# Redesigning a minibinder for a hemerythrin family protein

The target, a hemerythrin family protein from Betaproteobacteria: MSMMEWNDNLVLGHSRIDADHKRLVGLINQLSDAMAGGKGKNVCGHVLDELIAYTRTHFAMEEQLMATHRYARALDHKTEHAKLVEEVLDFKSKYDAGTVTLSVSLLRFLVEWLTHHILESDKDLAQAIPPG

The starting binder: MRLFSRLLRNGEGSVSGPLLYVYAMLFEGAPKAEARRALDRIIRAAEGERRRERIRARFELDGEEYFFTISPSVFDEMARRLRRELA

Computed backbone of the complex, before any changes:
Amino acid sequence: MSMMEWNDNLVLGHSRIDADHKRLVGLINQLSDAMAGGKGKNVCGHVLDELIAYTRTHFAMEEQLMATHRYARALDHKTEHAKLVEEVLDFKSKYDAGTVTLSVSLLRFLVEWLTHHILESDKDLAQAIPPG
Amino acid sequence: MRLFSRLLRNGEGSVSGPLLYVYAMLFEGAPKAEARRALDRIIRAAEGERRRERIRARFELDGEEYFFTISPSVFDEMARRLRRELA
């Protein structure tokens, strides 16, 4: 059972953006599978690190596209990116310290955040730039 | 207070994902009844503002006023999932 299903509704028509989003969905599902399989704190923490690192790389790529094309809503979009990164890094720090645990509720929030971000902010960006 | 409430605010009370606030409440351990009341308030705020390409509405929670803009299709799908989850 996939925590997040990749489907055509998520396709925005920009090849690099779509490929990165598909990879992010895959990483969310890897984290979900590690949790469901009882892999322990260190394995789940590693998968979470990989998800965070890829998210930051993906956001940097989108921010370069925004700068290259002088995207009108770049500031608001970059603010959404920075806020998510700040919160997940804070969560990871607490997770490593043992003061929080991974939960299905957190994964559900991340899935819904990503879905909303793709279908609102990233869709607006993809429509404003060449398809890549 | 809530780490994800900061994530959702864009300054001046604007939020980029009003129904994400409900998911954040659930993640942070709020009772389902409280989350349901928040969901209902947000849905009611949106009902009068659906005349265009974007919903533009406001709602109040815990003495704080929030403003949001969202496409109707994304709003409706998220609201539908939350209604089922909080039923």
């Amino acid at each position: 059972m996939s925590m997040m299903e990749w489907n055509d509704n998520l396709v925005l028509g920009h090849s690099r953006i779509d490929a990165d989003h598909k990879r992010l969905v895959g990483l969310i599902n890897q984290l979900s599978d590690a949790m469901a399989g009882g892999k322990g704190k260190n394995v789940c923490g590693h998968v979470l690190d990989e998800l965070i690192a890829y998210t930051r790389t993906h956001f940097a790529m989108e921010e370069q596209l925004m700068a290259t094309h002088r995207y009108a809503r770049a500031l608001d979009h970059k603010t959404e990116h920075a806020k998510l990164v700040e919160e997940v890094l804070d969560f990871k720090s607490k997770y490593d310290a043992g003061t929080v645990t991974l939960s299905v509720s957190l994964l559900r929030f991340l899935v819904e955040w990503l879905t909303h971000h793709i279908l609102e902010s990233d869709k607006d960006l993809a429509q404003a730039i060449p398809p890549g | 207070m809530r780490l994800f409430s900061r994530l959702l605010r864009n300054g001046e009370g604007s939020v980029s994902g009003p129904l994400l606030y409900v998911y954040a409440m659930l993640f942070e351990g709020a009772p389902k009844a409280e989350a349901r009341r928040a969901l209902d308030r947000i849905i009611r705020a949106a009902e009068g503002e659906r005349r265009r390409e974007r919903i533009r509405a406001r709602f109040e929670l815990d003495g704080e006023e929030y403003f949001f803009t969202i496409s109707p299709s994304v709003f409706d799908e998220m609201a539908r999932r939350l209604r089922r989850e909080l039923a």

All structures and outcomes here are computed, not measured by experiment.

## Asp3 and His16

Q: Tighter or looser predicted binding with aspartate in place of the binder's Leu3 and histidine in place of its Ser16?

A: Looser, with no reliable placement, so the starting binder remains the working design. Leu3 rests against the target's Glu87, which could repel aspartate. Histidine may crowd the spot where Ser16 meets the target's Glu80 and His116.

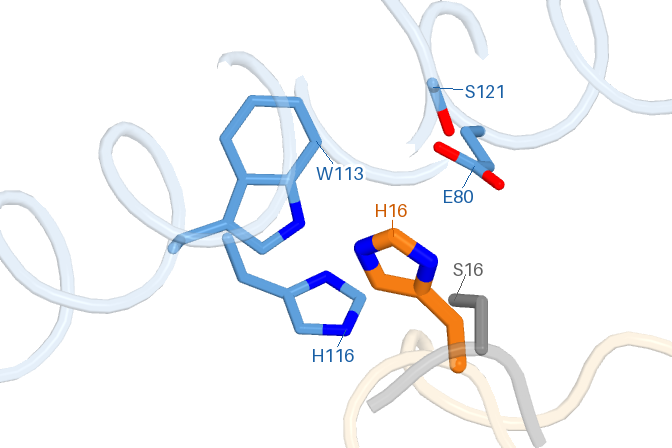
Histidine (orange) in place of Ser16 (gray), with target Glu80, Trp113, His116 and Ser121 (blue). Here and below, any dashes link polar atoms that lie close in one sampled model; the text follows the consensus of the predictions, so the two can differ.

## Met27 and Phe54

Q: Is predicted binding enhanced by methionine in place of Phe27 and phenylalanine in place of Arg54?

A: No, greatly diminished, and the docking is uncertain. The variant gives up a ring lying against the target's Phe91, Ser105 and Leu106, and a salt bridge to its Glu120. Either loss could matter.

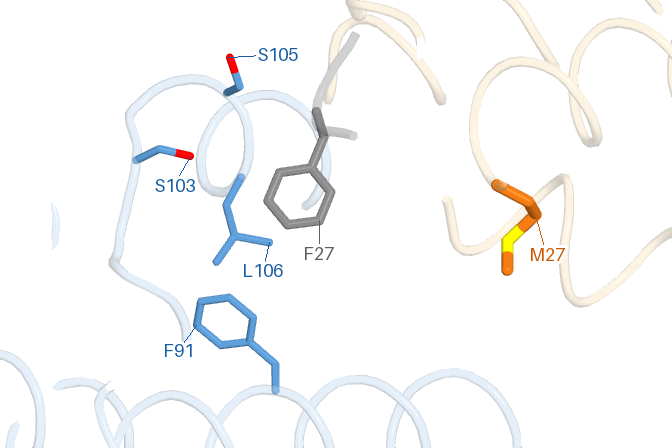
Methionine in place of Phe27, overlaid on the earlier pose, near target Phe91, Ser105 and Leu106.

## Met20 and Tyr27

Q: Is the variant with methionine in place of Leu20 and tyrosine in place of Phe27 predicted to bind better?

A: No, predicted comparable, so neither change is kept. Met20 still meets the target's Glu112 and Trp113, trading His116 for Phe109. Tyr27 leaves the target's Phe91 but hydrogen-bonds to its Thr101 backbone. Gains and losses seem to balance.

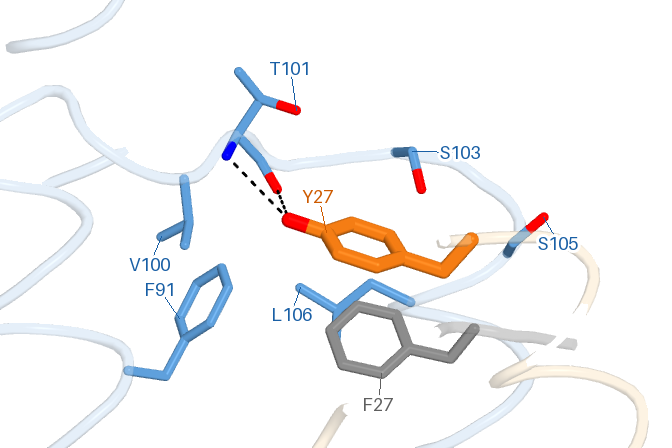
Tyrosine in place of Phe27, near target Phe91, Thr101, Ser103 and Leu106.

## Ile4, Ile7 and Leu23

Q: Tighter or looser predicted binding with isoleucine in place of both Phe4 and Leu7, and leucine in place of Tyr23?

A: Much looser, without a dependable fit. Phe4 and Leu7 flank the target's Phe109, where isoleucine's different shape may fit poorly. Leucine also cannot supply Tyr23's hydrogen bond to the target's Glu112.

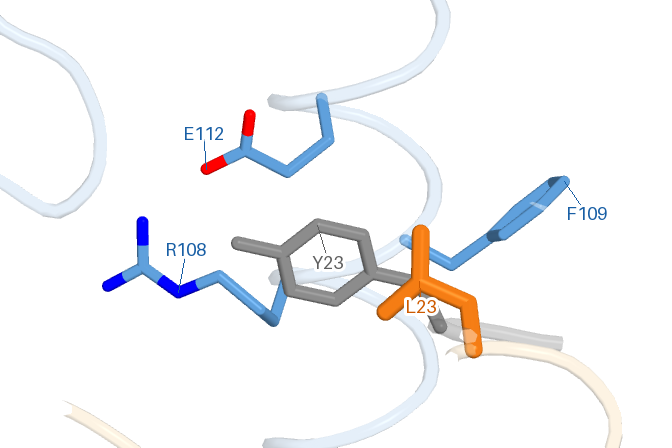
Leucine in place of Tyr23, overlaid on the earlier pose, near target Arg108, Phe109 and Glu112.

## Ala23, Gly27 and Lys54

Q: Is predicted binding enhanced by alanine in place of Tyr23, glycine in place of Phe27 and lysine in place of Arg54?

A: No, sharply diminished, with no clear docking. Lysine keeps the charge that pairs with the target's Glu120, so the likelier cause is stripping two rings from the binder's first helix, which glycine may also destabilize.

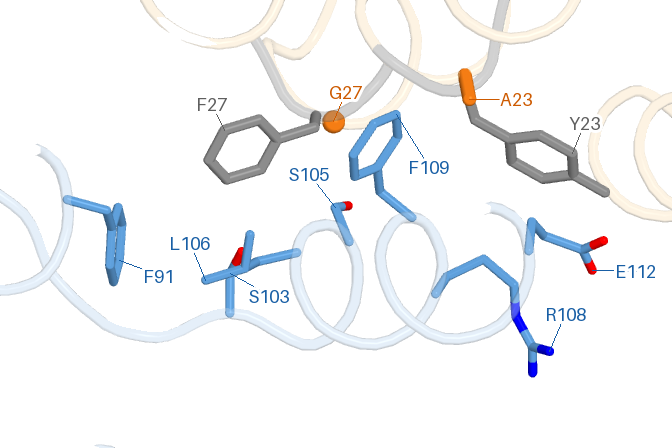
Alanine and glycine in place of Tyr23 and Phe27, overlaid on the earlier pose, near target Phe91, Leu106, Arg108 and Glu112.

## Glu69 and Phe78

Q: Is the variant with glutamate in place of Thr69 and phenylalanine in place of Met78 predicted to bind better?

A: Yes, predicted better, and it becomes the working design. Met78 reaches only the target's His116, whereas the broader Phe78 also covers Glu112 and Thr115. That plausibly explains the gain, since position 69 makes no lasting contact either way.

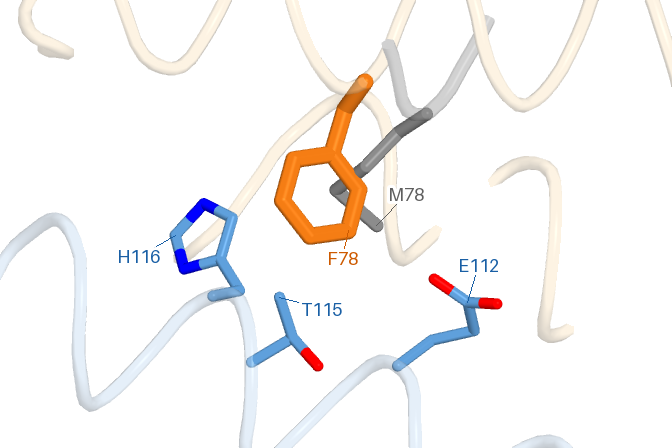
Phenylalanine in place of Met78, near target Glu112, Thr115 and His116.

## Ala20 and Met78

Q: Tighter or looser predicted binding with alanine in place of Leu20 and methionine in place of Phe78?

A: Far looser, with no trustworthy placement. Alanine is probably too short to fill Leu20's space against the target's Glu112, Trp113 and His116, and restoring methionine thins the cover on that same patch.

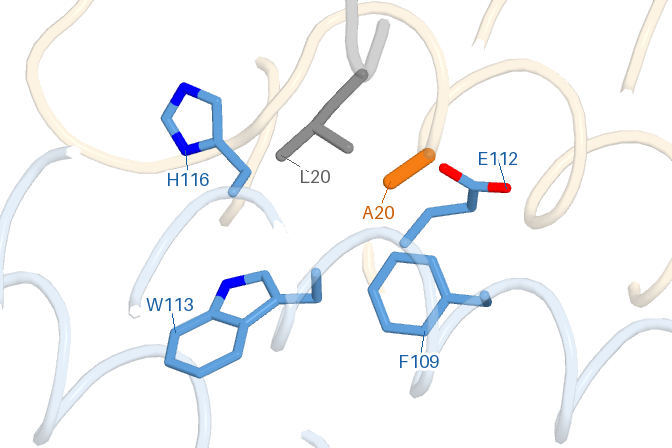
Alanine in place of Leu20, near target Glu112, Trp113 and His116.

## Tyr4 and Asn8

Q: Is predicted binding enhanced by tyrosine in place of Phe4 and asparagine in place of Leu8?

A: No, strongly diminished, and the arrangement is doubtful. Phe4 sits against the target's Leu106 and Phe109, while Leu8 grazes its Phe109 and Trp113. Both changes bring polar groups to a greasy surface, probably at a cost.

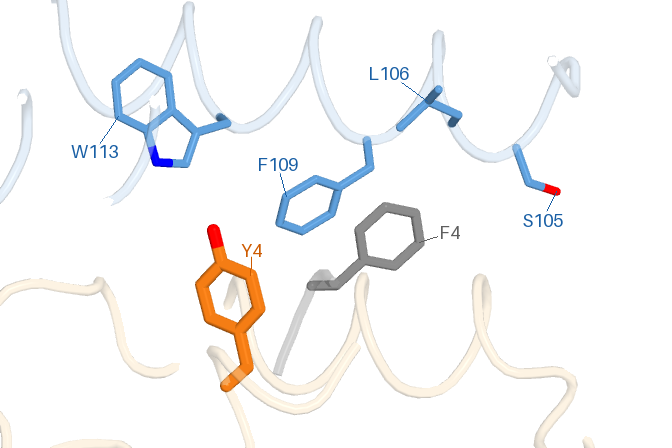
Tyrosine in place of Phe4, overlaid on the earlier pose, near target Leu106 and Phe109.

## Glu6 and Val27

Q: Is the variant with glutamate in place of Arg6 and valine in place of Phe27 predicted to bind better?

A: No, predicted far worse, with no settled fit. Arg6's salt bridge to the target's Glu87 presumably turns into repulsion, and valine lacks Phe27's reach toward the target's Ser105, Arg108 and Phe109.

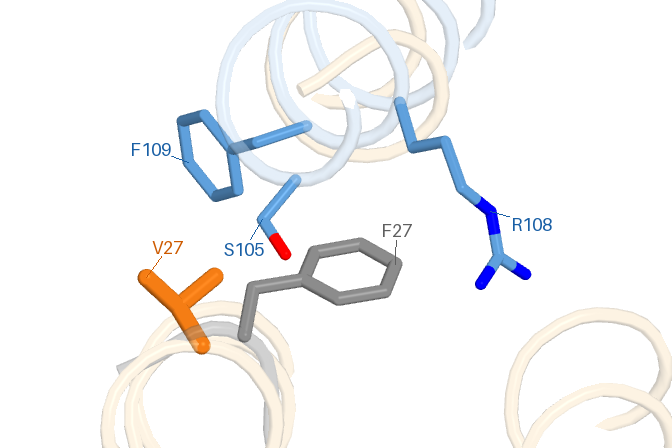
Valine in place of Phe27, overlaid on the earlier pose, near target Ser105, Arg108 and Phe109.

## Tyr17 and Glu23

Q: Tighter or looser predicted binding with tyrosine in place of Gly17 and glutamate in place of Tyr23?

A: Much looser. Where Gly17 only brushes the target's His116, tyrosine adds packing and hydrogen bonds to its Glu80, His117 and Ser121. But Glu23 replaces a ring on the target's Phe109 and Glu112 with a negative charge beside that glutamate, which may outweigh the new contacts.

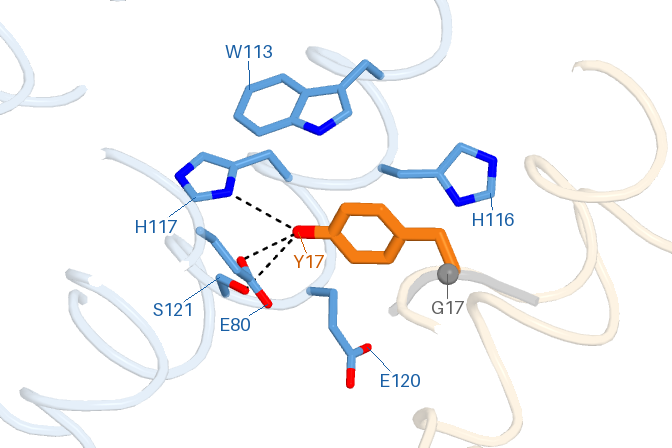
Tyrosine in place of Gly17, near target Glu80, His116, His117 and Ser121.

## Tyr3, Val9 and Ile24

Q: Is predicted binding enhanced by tyrosine in place of Leu3, valine in place of Arg9 and isoleucine in place of Ala24?

A: No, greatly diminished, and no convincing complex emerges. Larger side chains may crowd the target's Glu87, beside Leu3, or its Phe109, beside Ala24. Arg9 holds the target's Lys83 through a backbone bond, so its side chain's role is unclear.

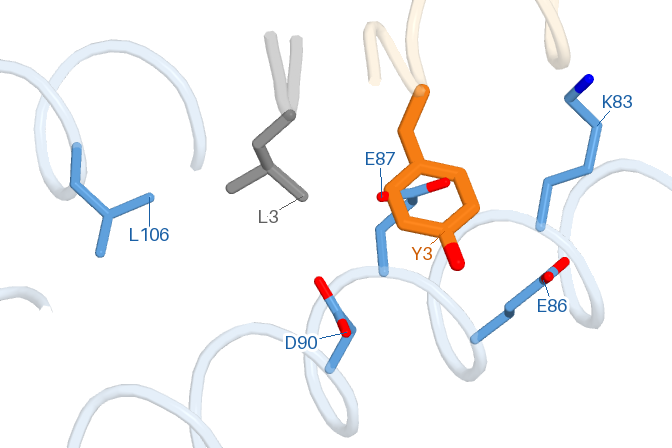
Tyrosine in place of Leu3, overlaid on the earlier pose, near target Lys83, Glu86 and Glu87.

## Glu9 and Lys70

Q: Is the variant with glutamate in place of Arg9 and lysine in place of Ile70 predicted to bind better?

A: No, predicted much worse, with its position unresolved. Lysine puts a charge where Ile70 leans on the target's His116, and Glu9 may be unwelcome near the acidic residues around the target's Lys83.

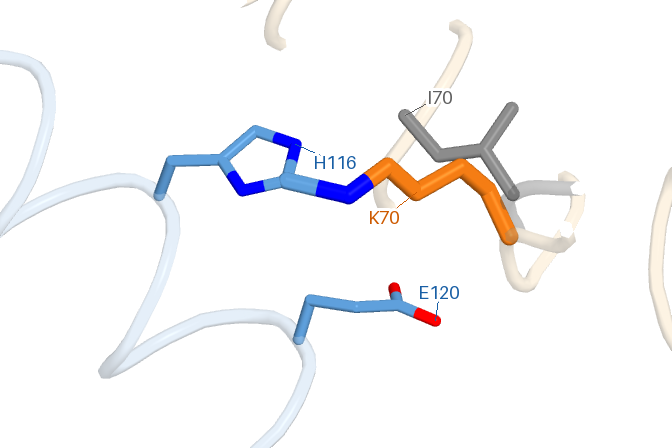
Lysine in place of Ile70, near target His116 and Glu120.

## Phe20 and Met78

Q: Tighter or looser predicted binding with phenylalanine in place of Leu20 and methionine in place of Phe78?

A: Far looser, without reliable docking. The starting binder docks with Met78, so suspicion falls on Phe20, perhaps too bulky against the target's Trp113 and His116. With alanine also faring badly and methionine tolerated, a medium size seems preferred.

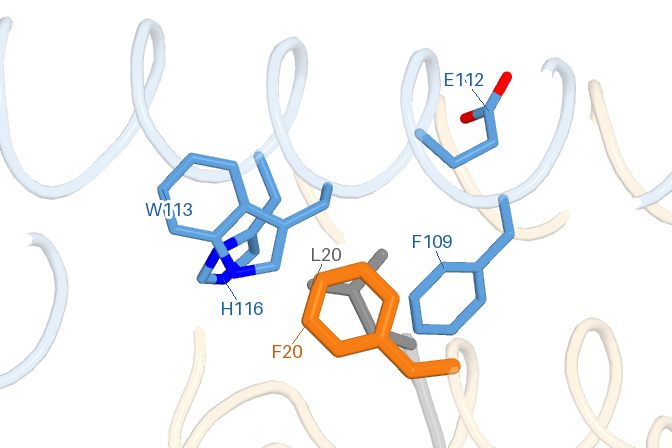
Phenylalanine in place of Leu20, near target Glu112, Trp113 and His116.

## Asn17 and Leu77

Q: Is predicted binding enhanced by asparagine in place of Gly17 and leucine in place of Glu77?

A: Yes, enhanced, and both changes enter the working design. Asn17 turns a glancing contact with the target's His116 into packing and a hydrogen bond. Leu77 skims the target's Thr115 and Leu119, where glutamate had no steady partner. Either may help, as may the binder's Leu3 settling onto the target's Phe91.

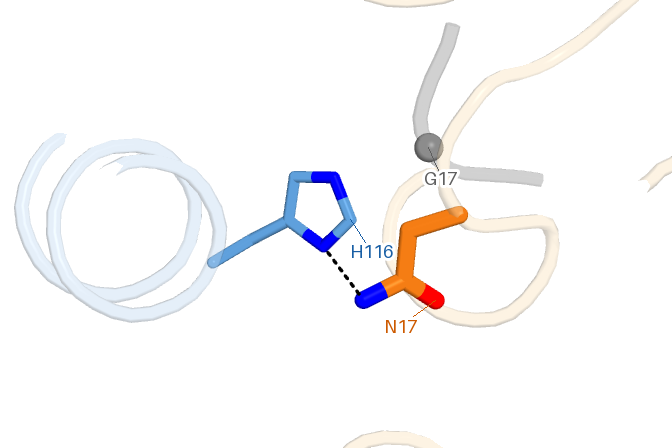
Asparagine in place of Gly17, beside target His116.

## Leu4, His17 and Leu70

Q: Is the variant with leucine in place of Phe4, histidine in place of Asn17 and leucine in place of Ile70 predicted to bind better?

A: No, predicted far worse. Phe4 nestles among the target's Val88, Phe91, Leu106, Phe109 and Leu110, but leucine holds none of them, probably the main loss. His17 also drops the hydrogen bond to the target's His116, and Leu70 slips off that residue.

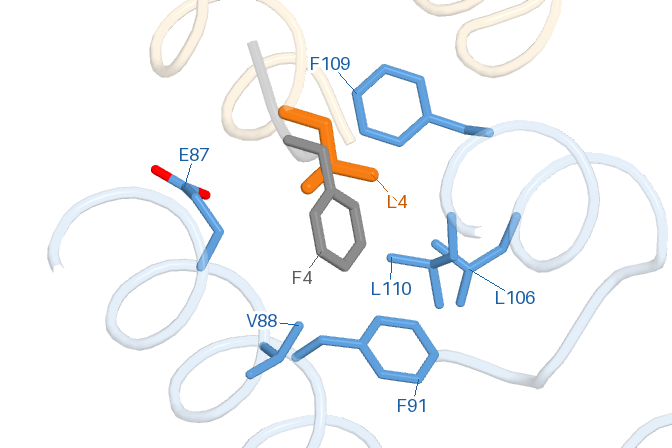
Leucine in place of Phe4, near target Val88, Phe91, Leu106, Phe109 and Leu110.

## Phe7, Ile8 and Ala9

Q: Tighter or looser predicted binding with phenylalanine in place of Leu7, isoleucine in place of Leu8 and alanine in place of Arg9?

A: Much looser. Ile8 and Ala9 preserve the contacts with the target's Phe109 and Lys83, respectively. Phe7, however, leaves the target's Trp113 and takes up its Leu110, while the binder's Phe4 loses the target's Leu110 and Phe91. The two rings may compete for space.

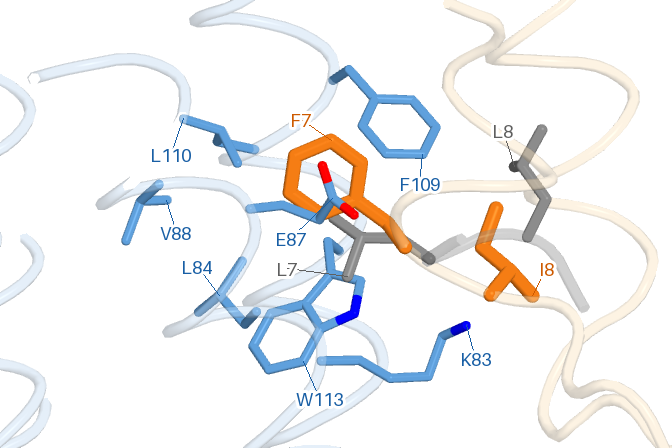
Phenylalanine and isoleucine in place of Leu7 and Leu8, near target Leu84, Phe109, Leu110 and Trp113.

## Arg5, Trp23 and Ser31

Q: Is predicted binding enhanced by arginine in place of Ser5, tryptophan in place of Tyr23 and serine in place of Pro31?

A: Yes, enhanced, and the working design takes all three. Tyr23 covers the target's Glu112, while the wider tryptophan also reaches its Arg108. This is the likeliest source of the gain, as Arg5 and Ser31 make no persistent contact.

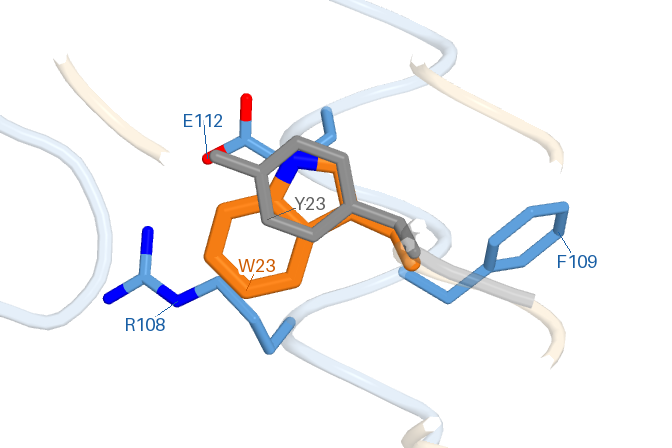
Tryptophan in place of Tyr23, near target Arg108, Phe109 and Glu112.

## Lys21 and Ala41

Q: Is the variant with lysine in place of Tyr21 and alanine in place of Arg41 predicted to bind better?

A: No, predicted worse. Neither position steadily touches the target, before or after. The binder's Arg6 loses its salt bridge to the target's Glu87, but the contacts do not show why.

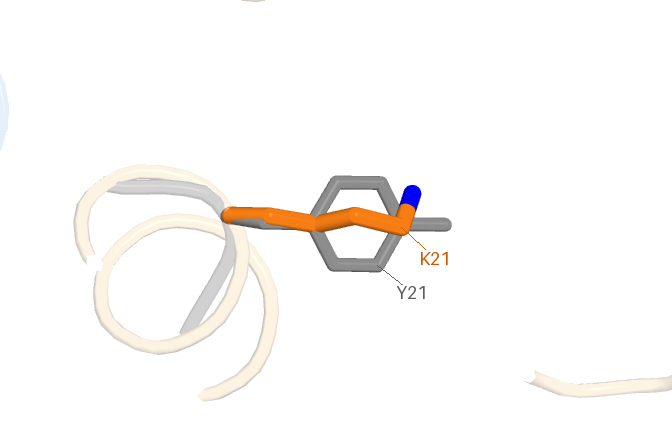
Lysine in place of Tyr21, with no target residue close enough to draw.

## Arg12, Arg14 and Leu43

Q: Tighter or looser predicted binding with arginine in place of both Glu12 and Ser14, and leucine in place of Ile43?

A: Looser. These positions make no lasting contact either way, yet the binder's Phe4 loses a backbone hydrogen bond to the target's Glu87. An indirect effect on the binder's shape is possible.

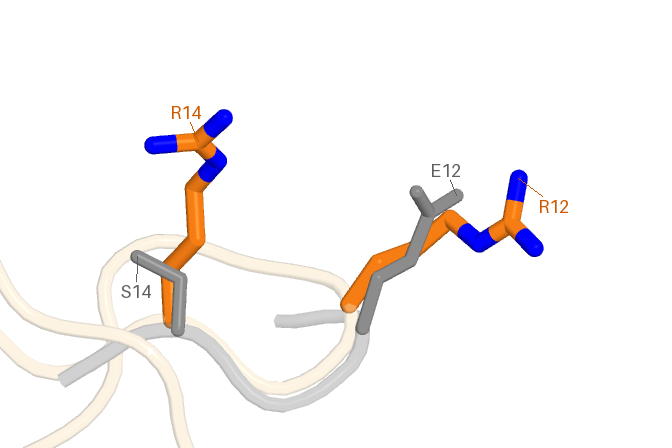
Arginine in place of Glu12 and Ser14, with no target residue close enough to draw.

## What this target wants from a binder

The best design carries Arg5, Asn17, Trp23, Ser31, Glu69, Leu77 and Phe78. It is predicted to bind far better than the starting binder, with a confidently modelled interface.

Its sequence: MRLFRRLLRNGEGSVSNPLLYVWAMLFEGASKAEARRALDRIIRAAEGERRRERIRARFELDGEEYFFEISPSVFDLFARRLRRELA

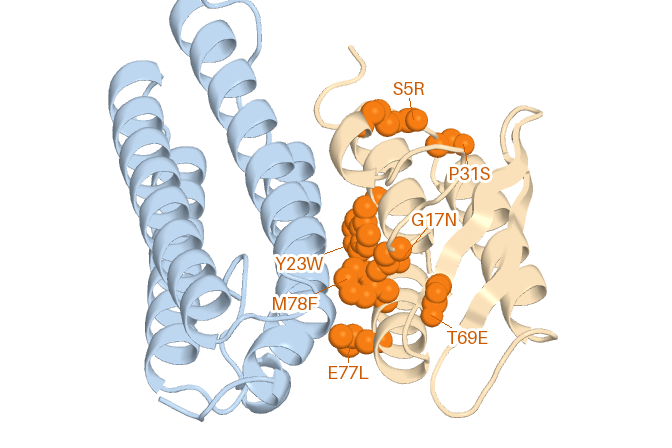
The final complex, with the target pale blue, the binder pale orange and side chains that differ from the start as orange spheres.

Changes always came in groups, so preferences at single positions are inferences. The predictions favor hydrophobic cover for the target's patch around Leu106, Phe109 and Trp113: phenylalanine at binder position 4, leucine at 7 and 8, and a medium-sized side chain at 20. They favor aromatic rings at 23, 27 and 78, spread along the target's helix from Ser105 to His116.

Around this core, they favor asparagine at binder position 17 to hydrogen-bond with the target's His116. The binder's Arg6, Arg54 and Arg81 pair with the target's Glu86 and Glu87, Glu120 and Glu112, respectively, and its Ser71 hydrogen-bonds to Glu120.

They weigh against acidic side chains facing those glutamates, polar groups on the hydrophobic patch, removing the rings, and extra bulk at binder positions 7 and 20. Even changes away from the interface can weaken predicted binding.